Editing a minibinder against a pyridoxamine 5'-phosphate oxidase domain protein

The surface this binder covers combines several strands with neighboring helices and loops, and presents an aromatic patch beside a cluster of positive charges. It belongs to a pyridoxamine 5'-phosphate oxidase N-terminal domain-containing protein from the bacterial candidate phyla. All structures and binding outcomes here are computed, and none has been tested by experiment.

Target sequence: MSRLPGPHVPELSTVAELGRRRPGSADRHVPPEHTSRRIPCTKGGTKIMSPSTEETIVTIMRENASPAYLATCDGDQPRVRPVTPIVEDDMSVWVATFCTSRKVRQIKKNPNICLAFVELPRGDKAATLLGRCEIVNDMKQKKRVWSLATFDLSQHFPQGPEMEEYCVLRIIIDKIEWRESWTSKLEVYEPAQ

Starting binder, with 63 residues and three helices: MLELTPEEKAIVLDTINVLQIHADIKDGPLEEEDQEDYALARAIKAQAGLTEADLRAFKRSQQ

In silico complex, binder last:
């Protein structure tokens, strides 16, 4: 008798089958790309904030983006759920989701959001974005975000970036409350408007 | 404890990660077949002694 009885008992063939059933799984393992350790300023872009502060915040966000937690307003009721944001070196933040999701309906009625990135298990590093959320309608921008995603969006949107269900949320940051240790003072970062 | 190769561990953790992301994208429940795959992957994870820290490290490696 097998040492792992019953249908809850995993077997080697079952593990391989799980891997094969997901669309696009064959190219899933992408080596980590080298990342810029600093947020590049555009040519002629003058610093508004210290680049080391921005780099620190981007790092906190990227390292704690799977998941991050998006709060929305359902009338006067706060709602929160996990999301997997795409964070760029310049602090651009995007969320891919279904256009029919509850979060999208709530954002259409009230664009005010909070997006939290918290280091587990102790919450030492944290960044909380306060701002608004826009729905991206431009197909060129939606395709750009598709190419930026660090996880395989085709697993979720198998017909590609033109699939009607594919929705991109843009996070417009009014300020970020952040820390590198739970014993540290909460810092405030306000991006240039 | 179920002995898995490094590749098999990655498959189990990736399955869980993909299905968690999909549920988040939907903002709602997984379809029945995906729920069954999720439950199986979670059972294999538990039997293999993989931890939530292992899953967090895997998720971070995808960023």

In the starting model, the end of the binder's first helix and the following loop lie against the aromatic and charged patches. The first two helices also touch the target's N-terminal stretch, while the third meets target Glu63, Ser66 and Leu120. Each round edits the running best, initially this design.

Round 1 combines Asp24Phe, Ile25Thr and Lys59Asn, and the predicted effect is strongly unfavorable for binding. Beforehand, binder Asp24 rests on target Pro82, Lys59 on target Ser66, and Ile25 among target Thr97, Phe98, His156 and Phe157. The variant cannot be placed reliably, so its contacts are unknown. Small, polar threonine plausibly suits the aromatic patch poorly, though the bulky phenylalanine could also interfere.

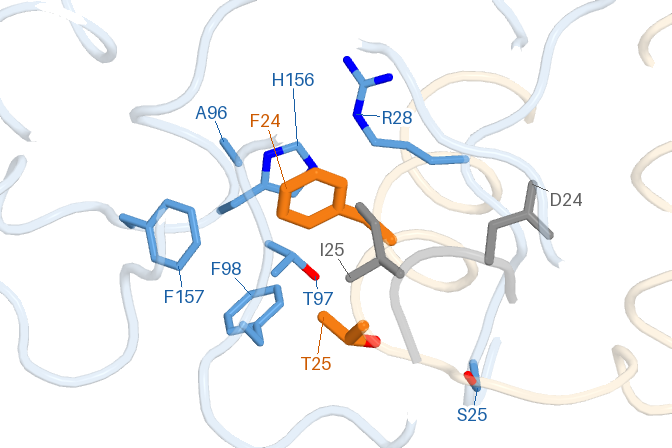
Ile25Thr and Asp24Phe, with old side chains in gray, new ones in orange, and target residues including Thr97, Phe98 and His156 in blue. In every panel, a dashed line is a polar contact in that particular model; the text follows the consensus of the predictions, so the two can differ.

The Ala41Leu, Lys59Thr variant of round 2 is expected to bind less tightly than the running best. Binder position 41, in the second helix, loses its faint contact with target Leu18, and the shorter Thr59 only grazes target Ser66. The binder shifts, giving up contacts with target Thr14 and Val15. Either edit could be responsible.

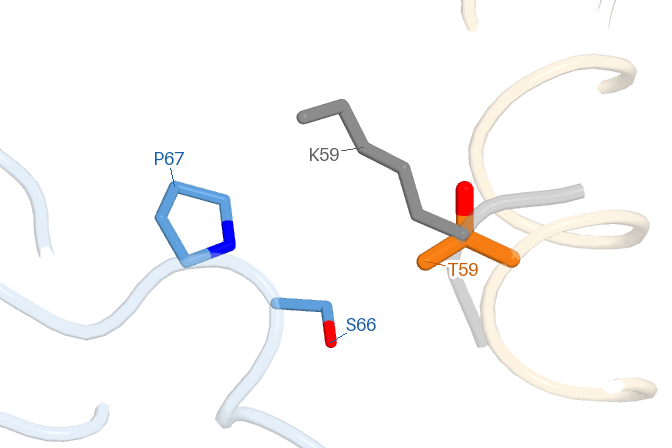
Lys59Thr beside target Ser66 and Pro67.

In round 3, predicted binding after Val18Ser and Asp27Tyr is greatly reduced. Binder Val18 originally lies against target Arg22 and Gln155, while Asp27, in the binder's loop, forms salt bridges with target Arg81, Arg102 and Lys103. No dependable pose emerges for the variant. Removing a negative charge from that positive cluster is a likely cost, and serine also offers less packing surface than valine.

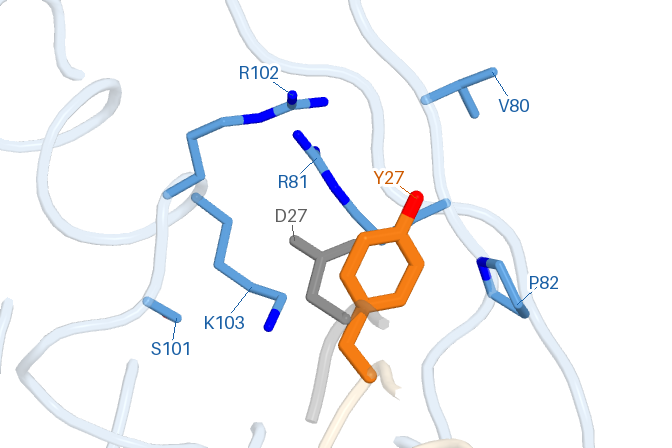
Asp27Tyr with target Arg81, Ser101, Arg102 and Lys103.

Round 4 brings Ile25Gln, Leu40Met and Arg60His, with a strongly unfavorable effect on modelled binding. Besides binder Ile25, these replace Leu40, which touches target Thr14, and Arg60, which hydrogen-bonds to the backbone of target Glu63. The variant's placement is too uncertain to read. A polar amide among the target's aromatic rings is one possible cause.

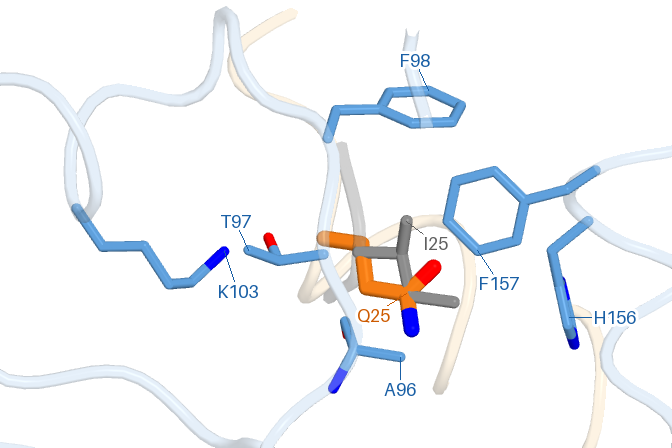
Ile25Gln with target Thr97, Phe98, His156 and Phe157.

The Asp14Glu, Ile25Met variant of round 5 is predicted to bind far more tightly than the running best. Binder Met25 keeps isoleucine's contacts, including the backbone-to-backbone hydrogen bond with target Phe98. It also reaches target Ala96 and Phe151, and its backbone bonds to target Lys103. A longer, flexible, nonpolar chain seems to fill this patch better.

Binder Glu14 merely brushes target Gln155, but its share cannot be separated out. The pose also moves, loosening contact with target Val15 and dropping binder Asp27's salt bridge to target Lys103. Both edits are carried forward, and this variant replaces the starting design as the running best.

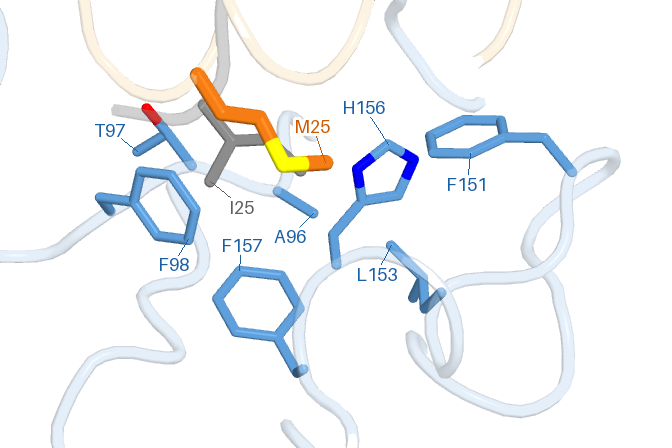
Ile25Met with target Ala96, Phe98, Phe151, His156 and Phe157.

In round 6, computed binding after Lys26Ile and Arg60Tyr is reduced. Binder position 26 still leans on target Phe98, and position 60 on target Glu63. Elsewhere, contact with target Leu120 disappears while contacts with target Glu11 and Ser101 appear. Losing a positive charge beside the glutamate may matter, but the contacts give no clear explanation. Neither edit is kept.

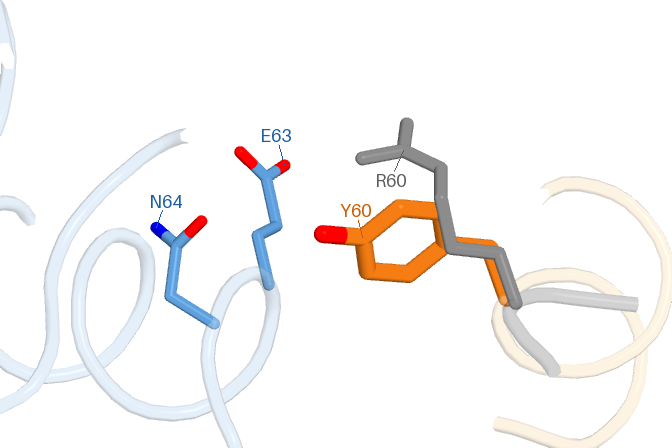
Arg60Tyr beside target Glu63 and Asn64.

Round 7 introduces Ile11Lys, Asp24Gln and Ala57Glu, and the predicted effect is favorable for binding. Like aspartate, binder Gln24 touches target Pro82 and bonds through its backbone to target Lys103. It adds packing against target Val83 and hydrogen bonds to the side chain and backbone of target Thr84, probably because its longer chain brings a hydrogen-bond donor within reach.

As the binder resettles, its Ile21 meets target Thr84 and its Gln62 backbone bonds to target Thr150. Binder Lys11 and Glu57 make no lasting target contact, so Gln24 is the likeliest contributor, though it is not tested alone. All three edits pass into the new running best.

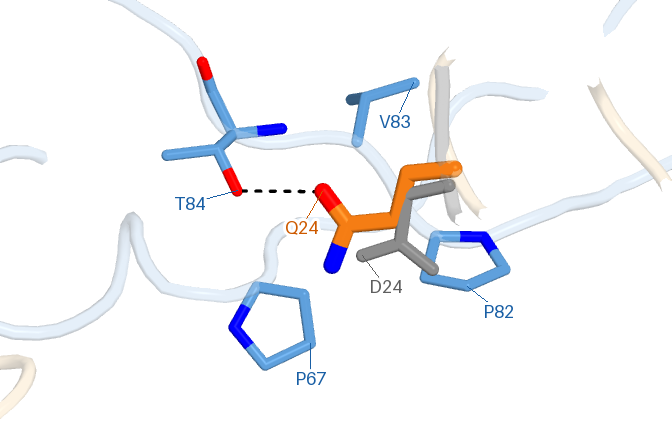
Asp24Gln with target Pro82, Val83 and Thr84.

The Val18Met, Met25Val, Asp27Pro variant of round 8 is expected to bind far less tightly than the running best. It has no trustworthy pose, leaving only the old contacts to reason from. On the binder, valine shortens the side chain in the aromatic patch, methionine adds bulk beside target Gln155, and proline removes both the charge and the backbone NH next to target Arg102.

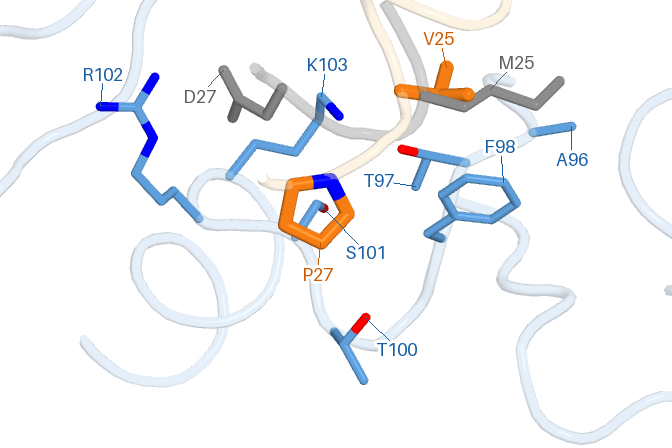
Met25Val and Asp27Pro with target Ala96, Phe98, Arg102 and Lys103.

In round 9, predicted binding after Met25Asn, Asp27Glu and Lys59Gln falls sharply. The model finds no convincing placement. Binder Asn25 is probably too short and polar to replace methionine's packing, and Glu27 keeps its charge but holds it farther from the backbone. Whether binder Gln59 can still reach target Ser66 is unknown.

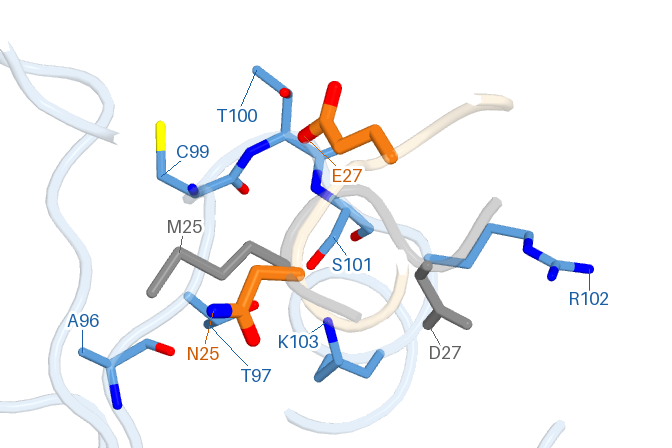
Met25Asn and Asp27Glu with target Ala96, Thr97, Arg102 and Lys103.

Round 10 pairs Gln24Ala with Lys26Ile, and the computed effect on binding is strongly unfavorable. Binder Ala24 retains the contacts with target Pro82 and Lys103 but loses those with target Val83 and Thr84. Binder Ile26 lies against target Phe98 just as lysine does. The visible loss is therefore at position 24, although Lys26Ile also appears in the weaker design of round 6 and may contribute.

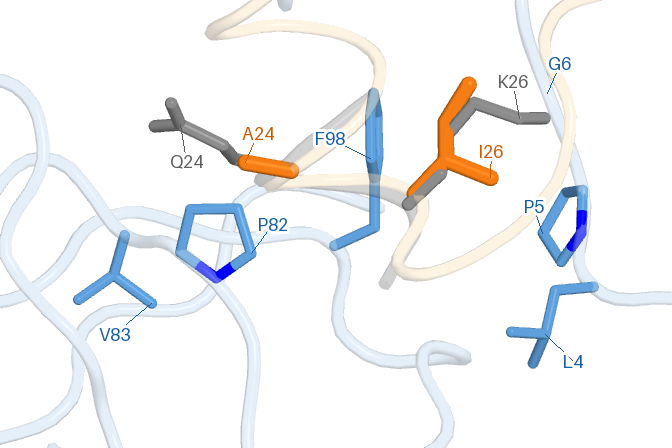
Gln24Ala and Lys26Ile with target Leu4, Pro82, Val83 and Phe98.

The Gln24Asn, Lys26Phe, Gln47Asp variant of round 11 is predicted to bind much less tightly than the running best. Binder Asn24 keeps an amide yet misses target Val83 and Thr84, suggesting that being one carbon shorter matters. Binder Ile21 also leaves target Thr84, while Phe26 stays on target Phe98. Binder position 47, previously unengaged, gains a salt bridge to target Arg22, which does not rescue the design.

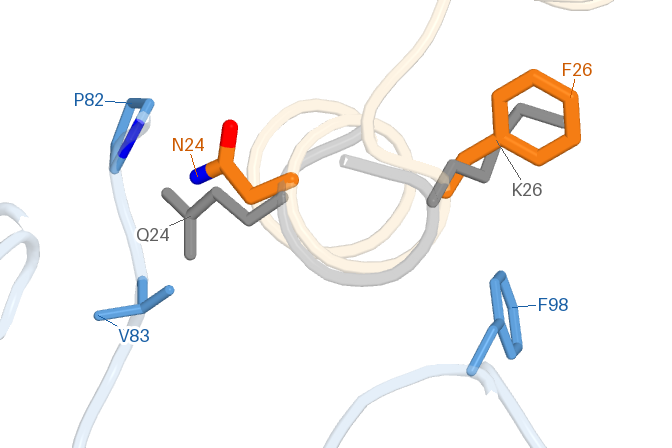
Gln24Asn and Lys26Phe with target Pro82, Val83 and Phe98.

In round 12, modelled binding after Gln47Trp and Arg56His is greatly reduced. Binder position 47 has no stable target contact before or after, and His56 keeps arginine's contact with target Leu120. The pose changes, however, breaking the backbone bond between binder Met25 and target Phe98, along with the links from binder Ile21 to target Thr84 and binder Gln62 to target Thr150. The damage appears to be indirect.

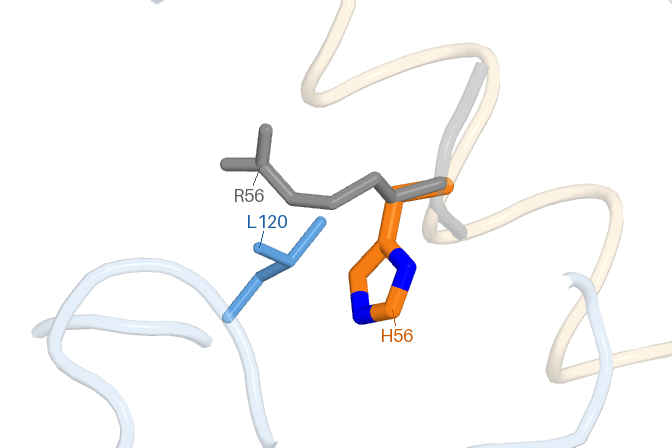
Arg56His beside target Leu120.

Round 13 makes Glu36Trp and Arg56Ala, with an unfavorable effect on predicted binding. Binder position 36, in the second helix, does not engage the target with either side chain. Ala56 loses the contact with target Leu120, which suggests that arginine's long chain supplies useful packing, though an effect of tryptophan on the binder itself cannot be excluded.

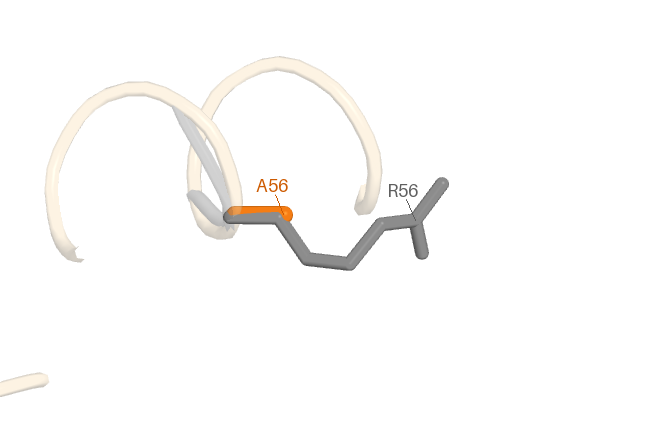
Arg56Ala, with no target residue near enough to be drawn.

The His22Leu, Lys26Leu, Gln47Asp variant of round 14 is expected to bind far more weakly than the running best. Binder Leu22 still touches target Phe98 but loses histidine's packing and hydrogen bond with target His156. Binder Leu26 adds contact with target Leu4, and Asp47 again pairs with target Arg22. Meanwhile the binder moves, and its Met25 loses target Ala96 and the backbone bond to target Phe98. Gains at the edge apparently cannot repay losses at the center.

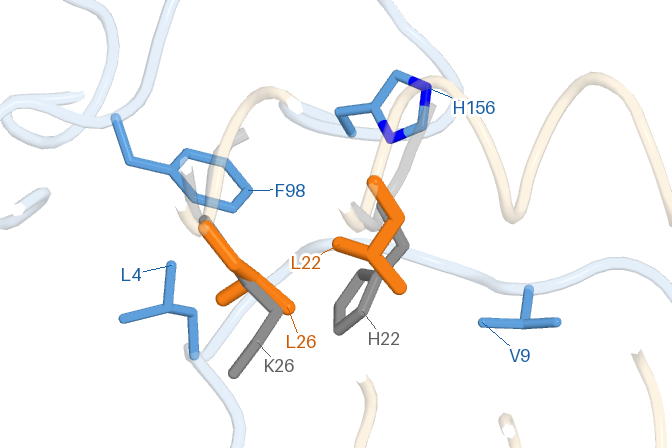
His22Leu and Lys26Leu with target Leu4, Phe98 and His156.

In round 15, computed binding after Gln24Asn and Met25Ile drops steeply. In a shifted pose, binder Asn24 again falls short of target Val83 and Thr84, while Ile25 keeps the aromatic contacts but misses target Ala96. Both edits preserve the chemical class of the side chain, so reach and shape are the probable issue.

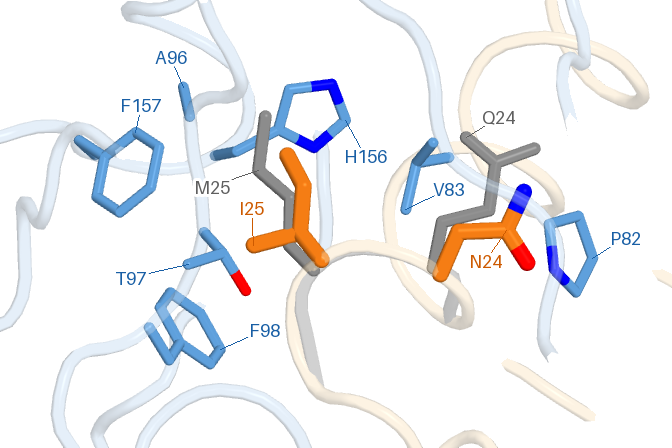
Met25Ile and Gln24Asn with target Pro82, Val83, Ala96 and Phe98.

Round 16 joins Lys26Arg with Asp27Glu, and the predicted effect is strongly unfavorable for binding. Both charges are conserved, yet the variant cannot be positioned with confidence. Binder Asp27 meets target Arg81, Arg102 and Lys103 through salt bridges and hydrogen bonds whose spacing may not suit a longer acid. The larger arginine beside target Phe98 could also play a part.

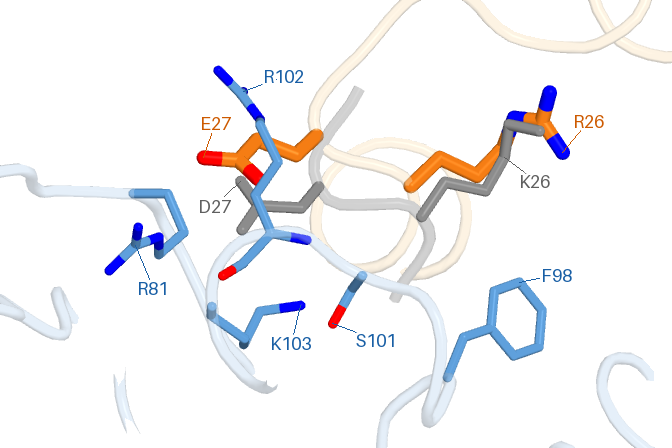
Asp27Glu and Lys26Arg with target Arg81, Phe98, Arg102 and Lys103.

The Leu2Thr, Val18Leu, Asp27Glu variant of round 17 is modelled as binding far less tightly than the running best. Binder position 2 remains unengaged, and Leu18 touches target His156 as well as Gln155. In the altered pose, binder Glu27 keeps salt bridges to target Arg81 and Lys103. It still contacts target Arg102, but loses the salt bridge and the bond from its own backbone to that residue, which fits the idea that spacing matters here.

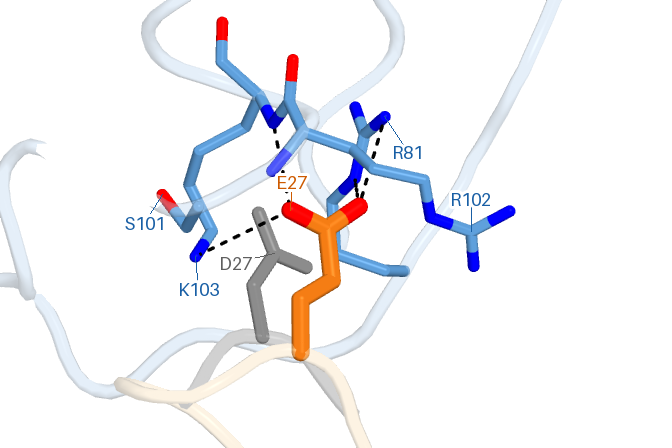
Asp27Glu with target Arg81, Ser101, Arg102 and Lys103.

The best design overall comes from round 7 and carries Ile11Lys, Asp14Glu, Asp24Gln, Ile25Met and Ala57Glu. Its interface is modelled with confidence, and it is predicted to bind far better than the starting design.

Final sequence: MLELTPEEKAKVLETINVLQIHAQMKDGPLEEEDQEDYALARAIKAQAGLTEADLREFKRSQQ

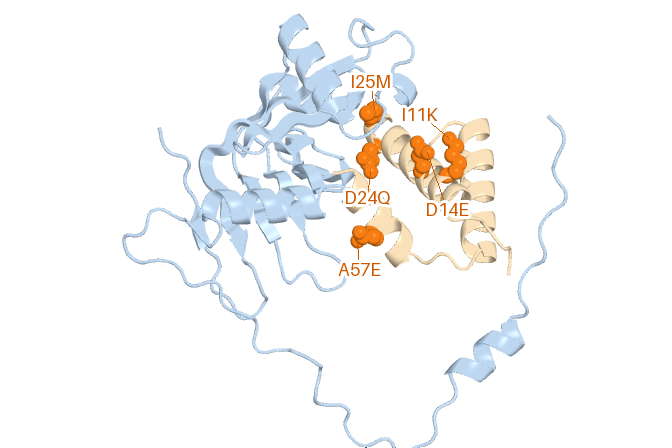
The whole final complex, with the target in pale blue, the binder in pale orange, and side chains that differ from the start as orange spheres.

For this target, the predictions favor an interface centered on the end of the binder's first helix and the adjoining loop, though every round combines edits and single-position preferences are inferred. Position 25 does best with a long, flexible, nonpolar methionine against target Ala96, Phe98, His156 and Phe157. Position 24 favors glutamine, an amide long enough to bond with target Thr84. Position 27 favors the short acid aspartate among target Arg81, Arg102 and Lys103.

Around that center, the models support keeping binder His22 bonded to target His156, nonpolar Val18 and Ile21 along the first helix, and Lys26 against target Phe98. In the third helix, the long side chains of Arg56, Lys59 and Arg60 rest on target Leu120, Ser66 and Glu63, respectively.

The predictions disfavor shorter or polar residues at binder position 25, shorter ones at 24, and every replacement tried at 27, even glutamate. They also argue against adding bulk away from the interface or gaining contacts with the target's N-terminal stretch at the expense of the central hydrogen bonds.